Substitutions in an antibody Fv modelled against a DUF982 protein

The starting design is an antibody Fv that sits on a DUF982 domain-containing protein from the Rhizobium/Agrobacterium group, mainly through its heavy-chain loops and CDR-L3. Nothing here is measured experimentally: the structures and all effects on binding are computed.

Target sequence: MTVNLIINGLFDEPIYAGSGRYLVEEIGSVDEALGYMETRAFDENDLIANVTCKALSKCLEGQLPVSAARETFYRMLKKKGLLVEPRTALNDGEFSERDVA

Starting design: VH: QVQLQESGPGLVKPSETLSLTCTVSGGSISSSNLDWGWIRQPPGKGLEWIGSILNLIRTYYNPSLKSRVTISVDTSKNQFSLKMNSMTAADTAVYYCARGVLRLVPGIRPQASLIFDYWGQGTLVTVSS VL: QSALTQPPSVSGAPGQRVAISCTGSSAIFRSPYSLHWYQQLPRTAPKLLIYGSNLRPSGVPDRFSGSQSGTSASLVITGLQPEDEADYFCQSSDISLETEVFGTGTKVTVL

Structure prediction before any mutation:
């Protein structure tokens, strides 16, 4: 059995991160966020990426709350233009200005 | 109400560079999850996407035009611009600027779709001696 | 070649039903909710008509409807009116080329 893959930093709500122009990864945990960072292969000198990786790692080591790690990851994605804000087309039925603000 | 307006020369000589500007009013181009794009339409023909800038950071270009095209922004003027080098008669078209919204596709594999919800009026650019 | 193909023209009498097809490759039709439609009245800019394959923006009459199945999508106009005479374009994205793709366009003529 997968032993201590107890909840590895489960987020309250997933974050959607861009993978190219249209593809999106659903990131639901600190472990998944770290996997995303590794796959993107950010520049070693990228300060924001480095801080983000450190926060995620500290969270896995029990040194930072999941909510703080999630916020750090969210802000990094937003600053790099990789964040995709969720929109509920089924709930909205019609296109509205809320979807763009 | 968000509005877009193209401005620039209507006549360009062959081999010269086209420079167009889109002025955005009634909203900020710095708003997140927006794609600011250029689309052209030769007279009597269909629409061709030229390129766009997503979240003011990530530029994407039509591969057939990529070597000649640059899209830039000026946040202080709430504008974005198109520069297209080496113009030929085949580039004669109405040029539109447009706002795209990047929206998650519901109930399916995670991916996004781009919807152009506001368009400028278009400006005719003729390439002629 | 990732293109969206539409019939060049369709026509109908006032009150009739017309349908416009939009067909492409599986590279474009990767989701049933990613195809959009635009109406372009004569000498005007395109205007968003249908998004997410079947959703209407505020202000678009319910006689316009959309659907998507497989590698094909359809725009249907019921109760055709003279003001519906326009060009109609489908639009989606080619994910592998990272490009926006517009259909070849369909002219609707009201008889």
């Amino acid at each position: 059995m997968t032993v201590n893959l107890i909840i590895n930093g489960l987020f309250d709500e997933p974050i959607y991160a861009g993978s190219g122009r249209y593809l999106v990864e659903e990131i639901g945990s600190v472990d998944e966020a770290l996997g995303y960072m590794e796959t993107r292969a950010f520049d070693e000198n990228d300060l924001i990426a480095n801080v983000t990786c450190k926060a995620l790692s500290k969270c896995l080591e029990g040194q930072l709350p999941v909510s703080a790690a999630r916020e750090t990851f969210y802000r990094m994605l937003k600053k790099k233009g990789l964040l995709v804000e969720p929109r509920t087309a089924l709930n909205d039925g019609e296109f509205s200005e809320r979807d763009v603000a | 109400q968000v509005q877009l307006q193209e401005s620039g020369p209507g006549l360009v000589k062959p081999s010269e560079t086209l420079s167009l500007t889109c002025t955005v009013s009634g909203g900020s181009i710095s708003s997140s999850n927006l794609d600011w794009g250029w689309i052209r339409q030769p007279p009597g023909k269909g629409l061709e996407w030229i390129g766009s800038i997503l979240n003011l950071i990530r530029t994407y270009y039509n591969p057939s035009l990529k070597s000649r095209v640059t899209i830039s922004v000026d946040t202080s003027k709430n504008q974005f611009s198109l520069k297209m080098n080496s113009m030929t008669a085949a580039d004669t078209a109405v040029y539109y600027c447009a706002r795209g919204v990047l929206r998650l596709v519901p109930g399916i594999r995670p991916q996004a779709s781009l919807i152009f919800d506001y368009w400028g009026q278009g400006t005719l650019v003729t390439v002629s001696s | 070649q990732s293109a969206l193909t539409q019939p060049p023209s369709v026509s109908g009498a006032p009150g009739q039903r017309v349908a416009i097809s939009c067909t492409g490759s599986s590279a474009i039709f990767r989701s049933p909710y990613s195809l959009h439609w635009y109406q372009q009245l004569p000498r005007t800019a395109p205007k968003l008509l249908i998004y997410g394959s079947n959703l209407r923006p505020s202000g678009v009459p319910d006689r316009f409807s959309g659907s998507q199945s497989g590698t094909s999508a359809s725009l249907v106009i019921t109760g055709l009116q003279p003001e519906d005479e326009a060009d109609y374009f489908c639009q989606s994205s080619d994910i592998s080329l990272e490009t926006e793709v517009f259909g070849t366009g369909t002219k609707v003529t009201v008889l």

Binder residues are marked HC (heavy chain) or LC (light chain) and numbered sequentially along each chain; unmarked residues belong to the target. Target R21 forms salt bridges with HC D35 and LC E100, while its neighbour Y22 lies against CDR-L3. CDR-H2 meets the stretch from K80 to L82, HC L104 rests on Y16, V24, V84 and P86, and both chains touch F95.

1. HC A112E is predicted to weaken binding. In the starting design, this CDR-H3 alanine makes a main-chain hydrogen bond to the backbone of Y22. A larger, charged side chain may not fit so close an approach, but the variant cannot be placed reliably, and the starting design is retained.

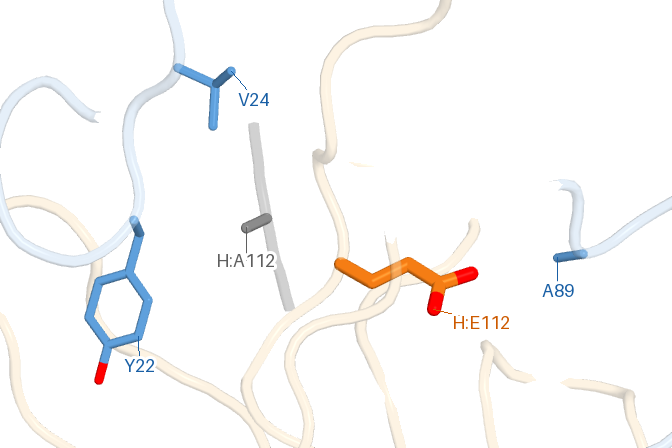
HC A112E is laid onto the earlier pose, with the old side chain gray, the new one orange, and target Y22, V24 and A89 blue. Here and below, any dashes link polar atoms that lie close in one sampled model; the description keeps to bonds found in a majority of the models.

2. The HC L114N variant looks, in the model, like a better binder than the starting design. Both side chains only graze R21 from CDR-H3, but LC S93 gains a hydrogen bond to Y22. A polar amide may suit the charged surroundings of R21 better than leucine does. The substitution is carried forward.

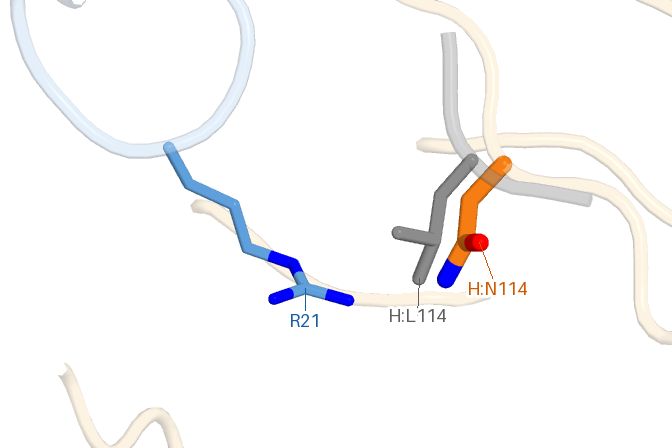
HC L114N is shown with target R21.

3. According to the structural model, LC E100S greatly decreases binding relative to the best design so far. The CDR-L3 glutamate forms a salt bridge with R21 and both hydrogen-bonds to and lies against Y22. Serine lacks its charge and reach, a likely cause of the loss, although the variant's placement is uncertain. Glutamate stays.

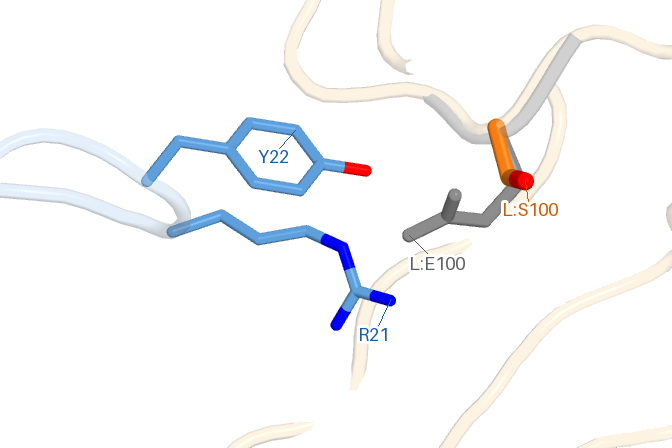
LC E100S is laid onto the earlier pose beside target R21 and Y22.

4. With HC Q111L, predicted binding drops. The CDR-H3 glutamine only brushes Y22, L23 and V24, whereas leucine settles against L23. HC V101 also gains contact with F95, and HC A112 with Y22. These added contacts do not explain the decline, and the substitution is discarded.

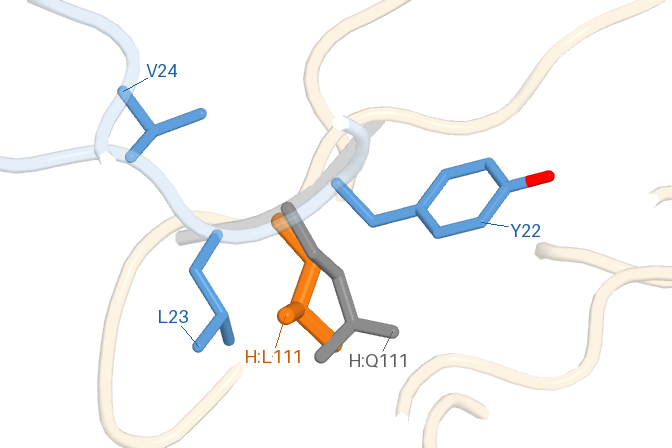
HC Q111L is shown with target Y22, L23 and V24.

5. HC I57V/LC E100S is computed as a large regression from the best design so far. Beforehand, the CDR-H2 isoleucine rests on K80 and G81 and the glutamate holds R21 and Y22; afterwards, no dependable arrangement emerges. Since LC E100S alone is similarly damaging, the valine need not be responsible. The pair is set aside.

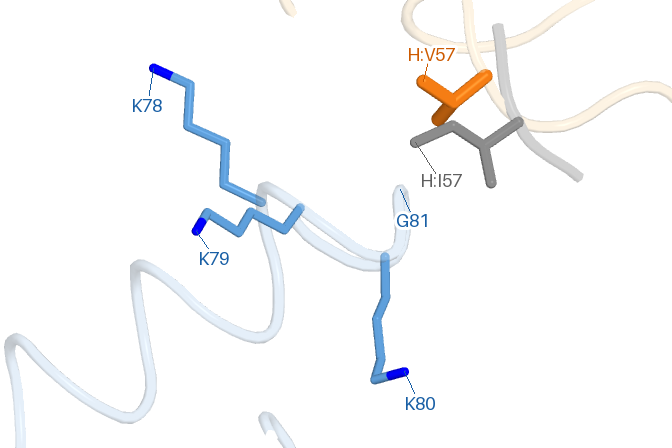
HC I57V is shown with target K78, K79, K80 and G81.

6. HC R103L has essentially no effect on predicted binding. The CDR-H3 arginine pairs with D92 and touches F95, while leucine, in a shifted pose, lies along R87, T88 and A89. New hydrogen bonds, from HC S32 to E85 and between the backbones of HC L104 and target R87, may offset the lost salt bridge. Arginine is retained.

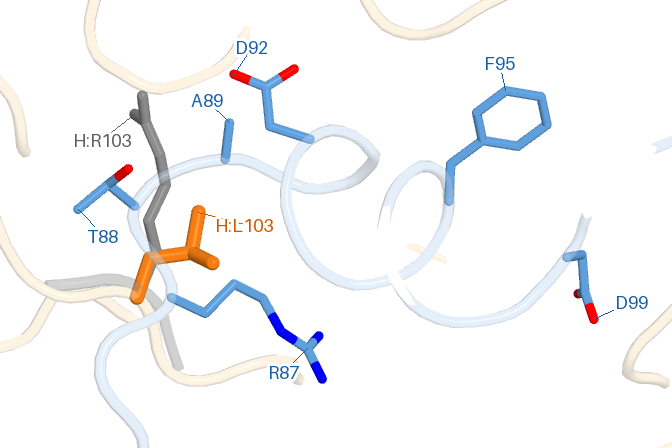
HC R103L is shown with target R87, T88, A89, D92, F95 and D99.

7. The HC L56G variant appears in the model to bind better than the best design so far. Neither residue at this CDR-H2 position keeps steady contact with the target, so the contacts offer no explanation. Glycine may let the loop adopt a more favorable shape. It is carried forward.

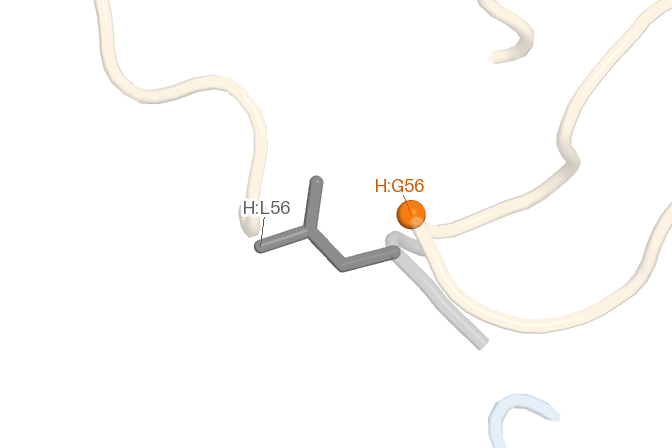
HC L56G is shown with no target residue near enough to draw.

8. The model indicates that LC E98W sharply decreases binding. The CDR-L3 glutamate lies against R21 and hydrogen-bonds to its backbone. Tryptophan spreads over G20, R21 and Y22 without that bond, the binder shifts, and LC S93 loses its hydrogen bond to Y22. The bulky ring probably disturbs the polar fit around this loop, and it is not kept.

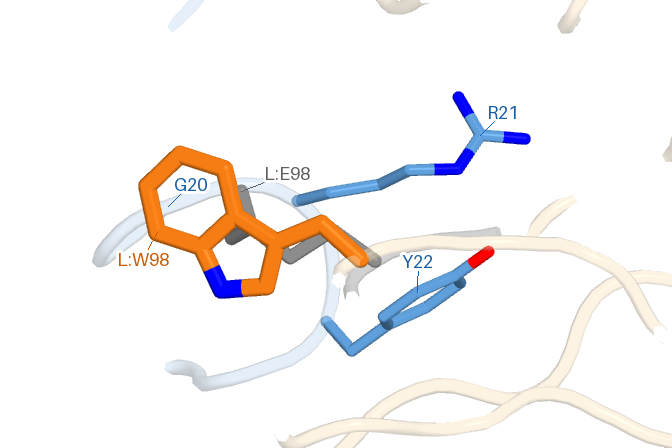
LC E98W is shown with target G20, R21 and Y22.

9. Given HC S31G/HC I57V, predicted binding rises. HC position 31, in CDR-H1, has no persistent target contact before or after, and valine rests on K80 and G81 as isoleucine does. Elsewhere, HC N55 gains a hydrogen bond to the L83 backbone and HC R103 a salt bridge with D99, while HC D117 and LC Y51 lose their packing against F95 and LC S93 its hydrogen bond to Y22. Neither substitution can be credited separately, and both are carried forward.

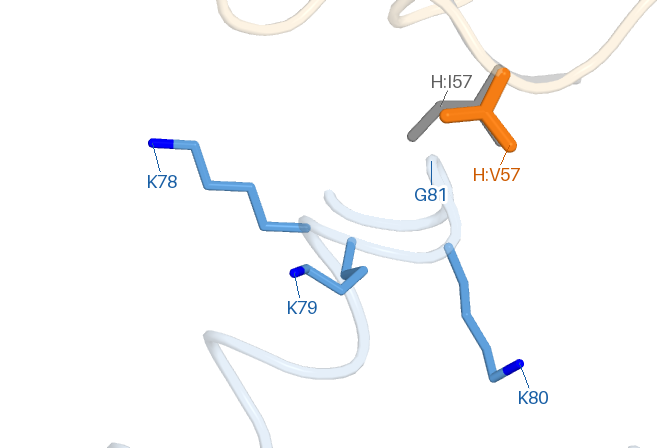
HC I57V is drawn beside target K78, K79, K80 and G81.

10. LC E100S, made in this updated design, is predicted to weaken binding. Serine here hydrogen-bonds to R21 and Y22, while HC W49 gains contact with R21 and HC N114 with Y22. The salt bridge is nevertheless gone, suggesting that neutral hydrogen bonds do not fully replace it. Glutamate is retained.

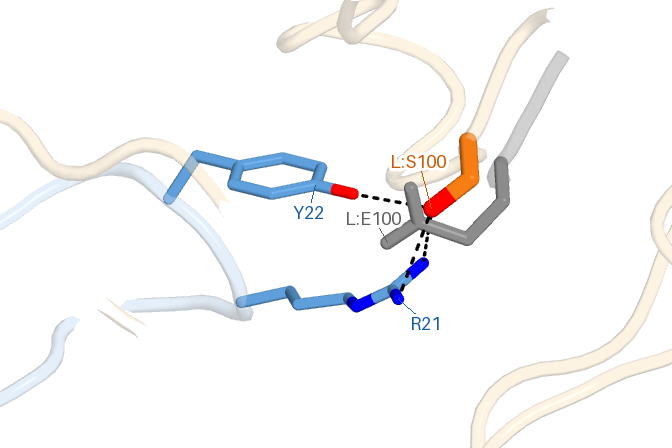
LC E100S is shown with target R21 and Y22.

11. The HC R103L variant of the updated design is modelled as neither better nor worse than the best design so far. Arginine now pairs with D99, hydrogen-bonds to the T88 backbone and touches L90. Leucine again lies along R87 to A89, with HC L104 bonding to the R87 backbone. The exchange seems roughly even and is not adopted.

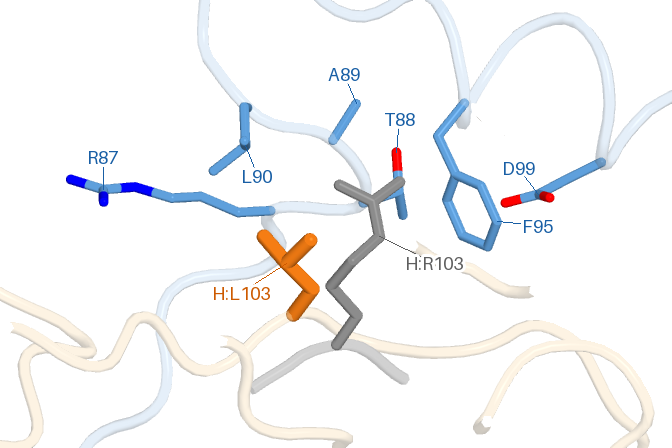
HC R103L is shown with target R87, T88, A89, L90, F95 and D99.

12. According to the model, LC E100W greatly decreases binding. No reliable pose is found, so the new contacts are unknown. Tryptophan cannot reproduce the glutamate's salt bridge with R21, and losses with both a small and a large neutral residue point to charge as the shared deficit. Glutamate stays.

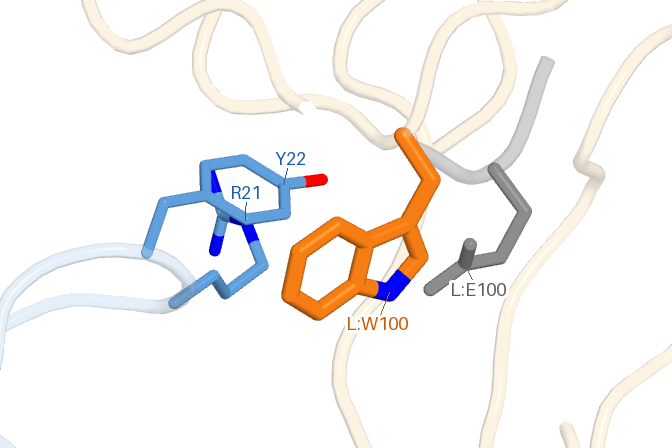
LC E100W is shown with target R21 and Y22.

13. With HC R103L/HC Q111L, expected binding stays about level. The binder shifts, HC L103 trades the arginine's polar bonds for packing along R87 to A89, and HC L111 rests on L23, which glutamine only skims. The penalty seen earlier for HC Q111L is not apparent, perhaps because of its partner or the intervening substitutions. Neither is kept.

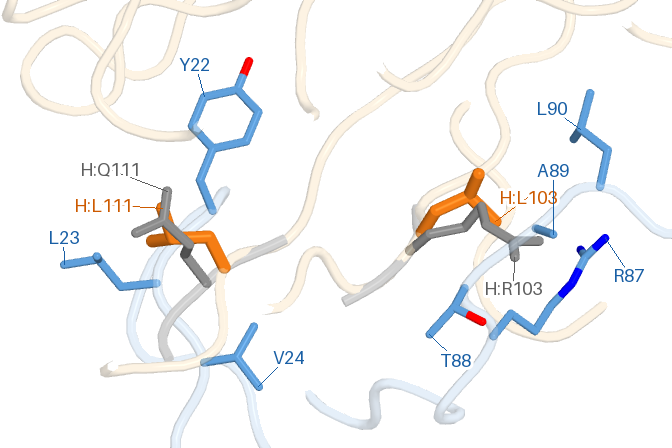
HC R103L/HC Q111L is shown with target Y22 to V24 and R87 to L90.

14. HC R58I yields no clear change in predicted binding from the best design so far. The CDR-H2 arginine hydrogen-bonds to the K80 backbone but sits near the similarly charged R40. Isoleucine preserves contact with G81 and L82. Relief of repulsion may balance the loss of that bond and others, including the salt bridge from HC R103 to D99. Arginine remains.

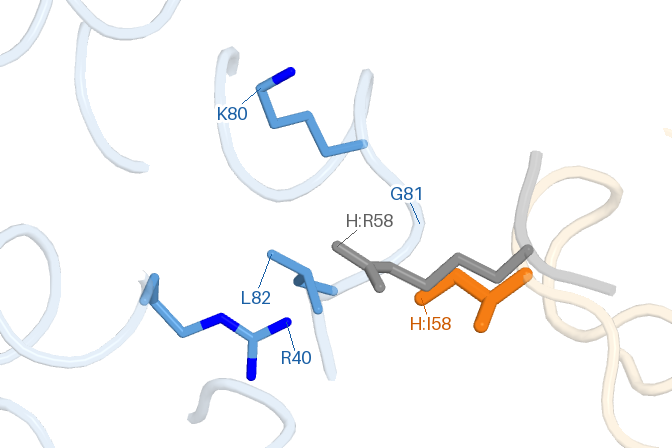
HC R58I is shown with target R40, K80, G81 and L82.

15. LC G52Q has no appreciable effect on computed binding. The CDR-L2 glycine scarcely reaches R98, and glutamine only brushes S96 and R98, while HC R103 loses its packing against D99. The added side chain seems to find no firm partner and is not adopted.

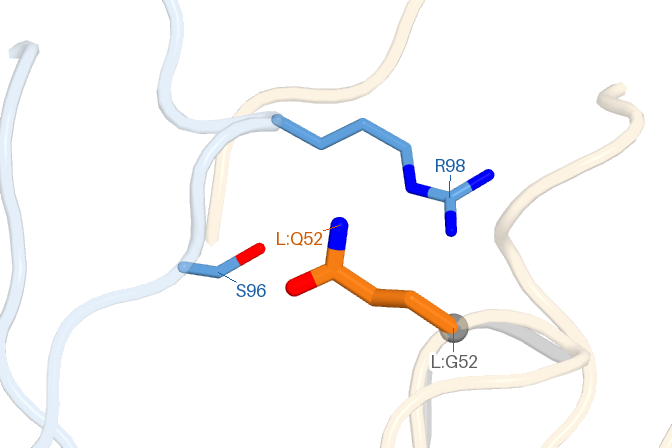
LC G52Q is shown with target S96 and R98.

16. The HC L54W variant is predicted to be a far worse binder than the best design so far. The CDR-H2 leucine lightly touches R21, whereas tryptophan lies against G81 and hydrogen-bonds to its backbone. Neighbouring HC N55 loses its packing against G81 and its bonds to the G81 and L83 backbones, suggesting that the ring displaces a more useful partner. Leucine stays.

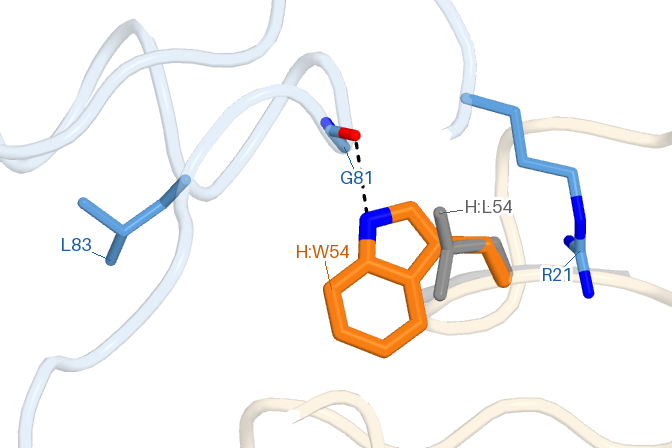
HC L54W is shown with target R21, G81 and L83.

The best design overall is variant 9, carrying HC S31G/L56G/I57V/L114N. It is predicted to bind far better than the starting design, and its interface is modelled with confidence.

Final design: VH: QVQLQESGPGLVKPSETLSLTCTVSGGSISGSNLDWGWIRQPPGKGLEWIGSILNGVRTYYNPSLKSRVTISVDTSKNQFSLKMNSMTAADTAVYYCARGVLRLVPGIRPQASNIFDYWGQGTLVTVSS VL: QSALTQPPSVSGAPGQRVAISCTGSSAIFRSPYSLHWYQQLPRTAPKLLIYGSNLRPSGVPDRFSGSQSGTSASLVITGLQPEDEADYFCQSSDISLETEVFGTGTKVTVL

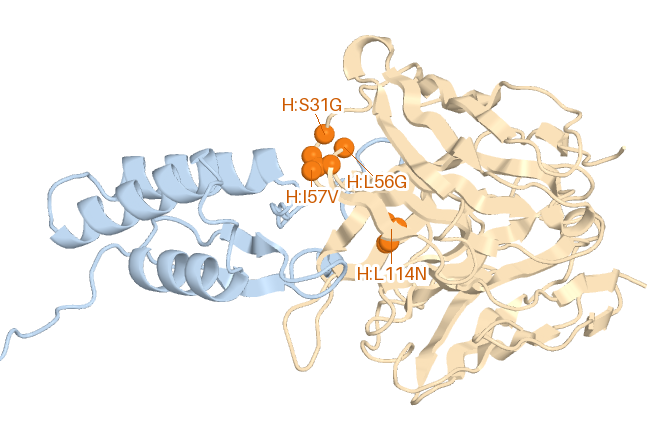
The final complex is shown with the target pale blue, the binder pale orange, and side chains that differ from the start as orange spheres.

The predictions favor a binder that surrounds target R21 and Y22 with acidic and hydrogen-bonding groups. Glutamate is preferred to the alternatives tried at LC 100 and LC 98, alanine to glutamate at HC 112, and asparagine to leucine at HC 114. Beside this site, the amide of HC N55 engages the backbone of G81 and L83, acidic HC D35 pairs with R21, and HC L104 covers the hydrophobic patch of Y16, V24, V84 and P86, although no variant tests these positions directly.

The predictions also favor glycine at HC 56, and glycine at HC 31 together with valine at HC 57. HC 103 and HC 58 tolerate either arginine or an aliphatic side chain, and LC 52 tolerates glutamine. The changes to avoid are removing the charge at LC 100 and placing tryptophan at LC 98, LC 100 or HC 54. Added hydrophobic contact, as with leucine at HC 111, does not by itself improve predicted binding.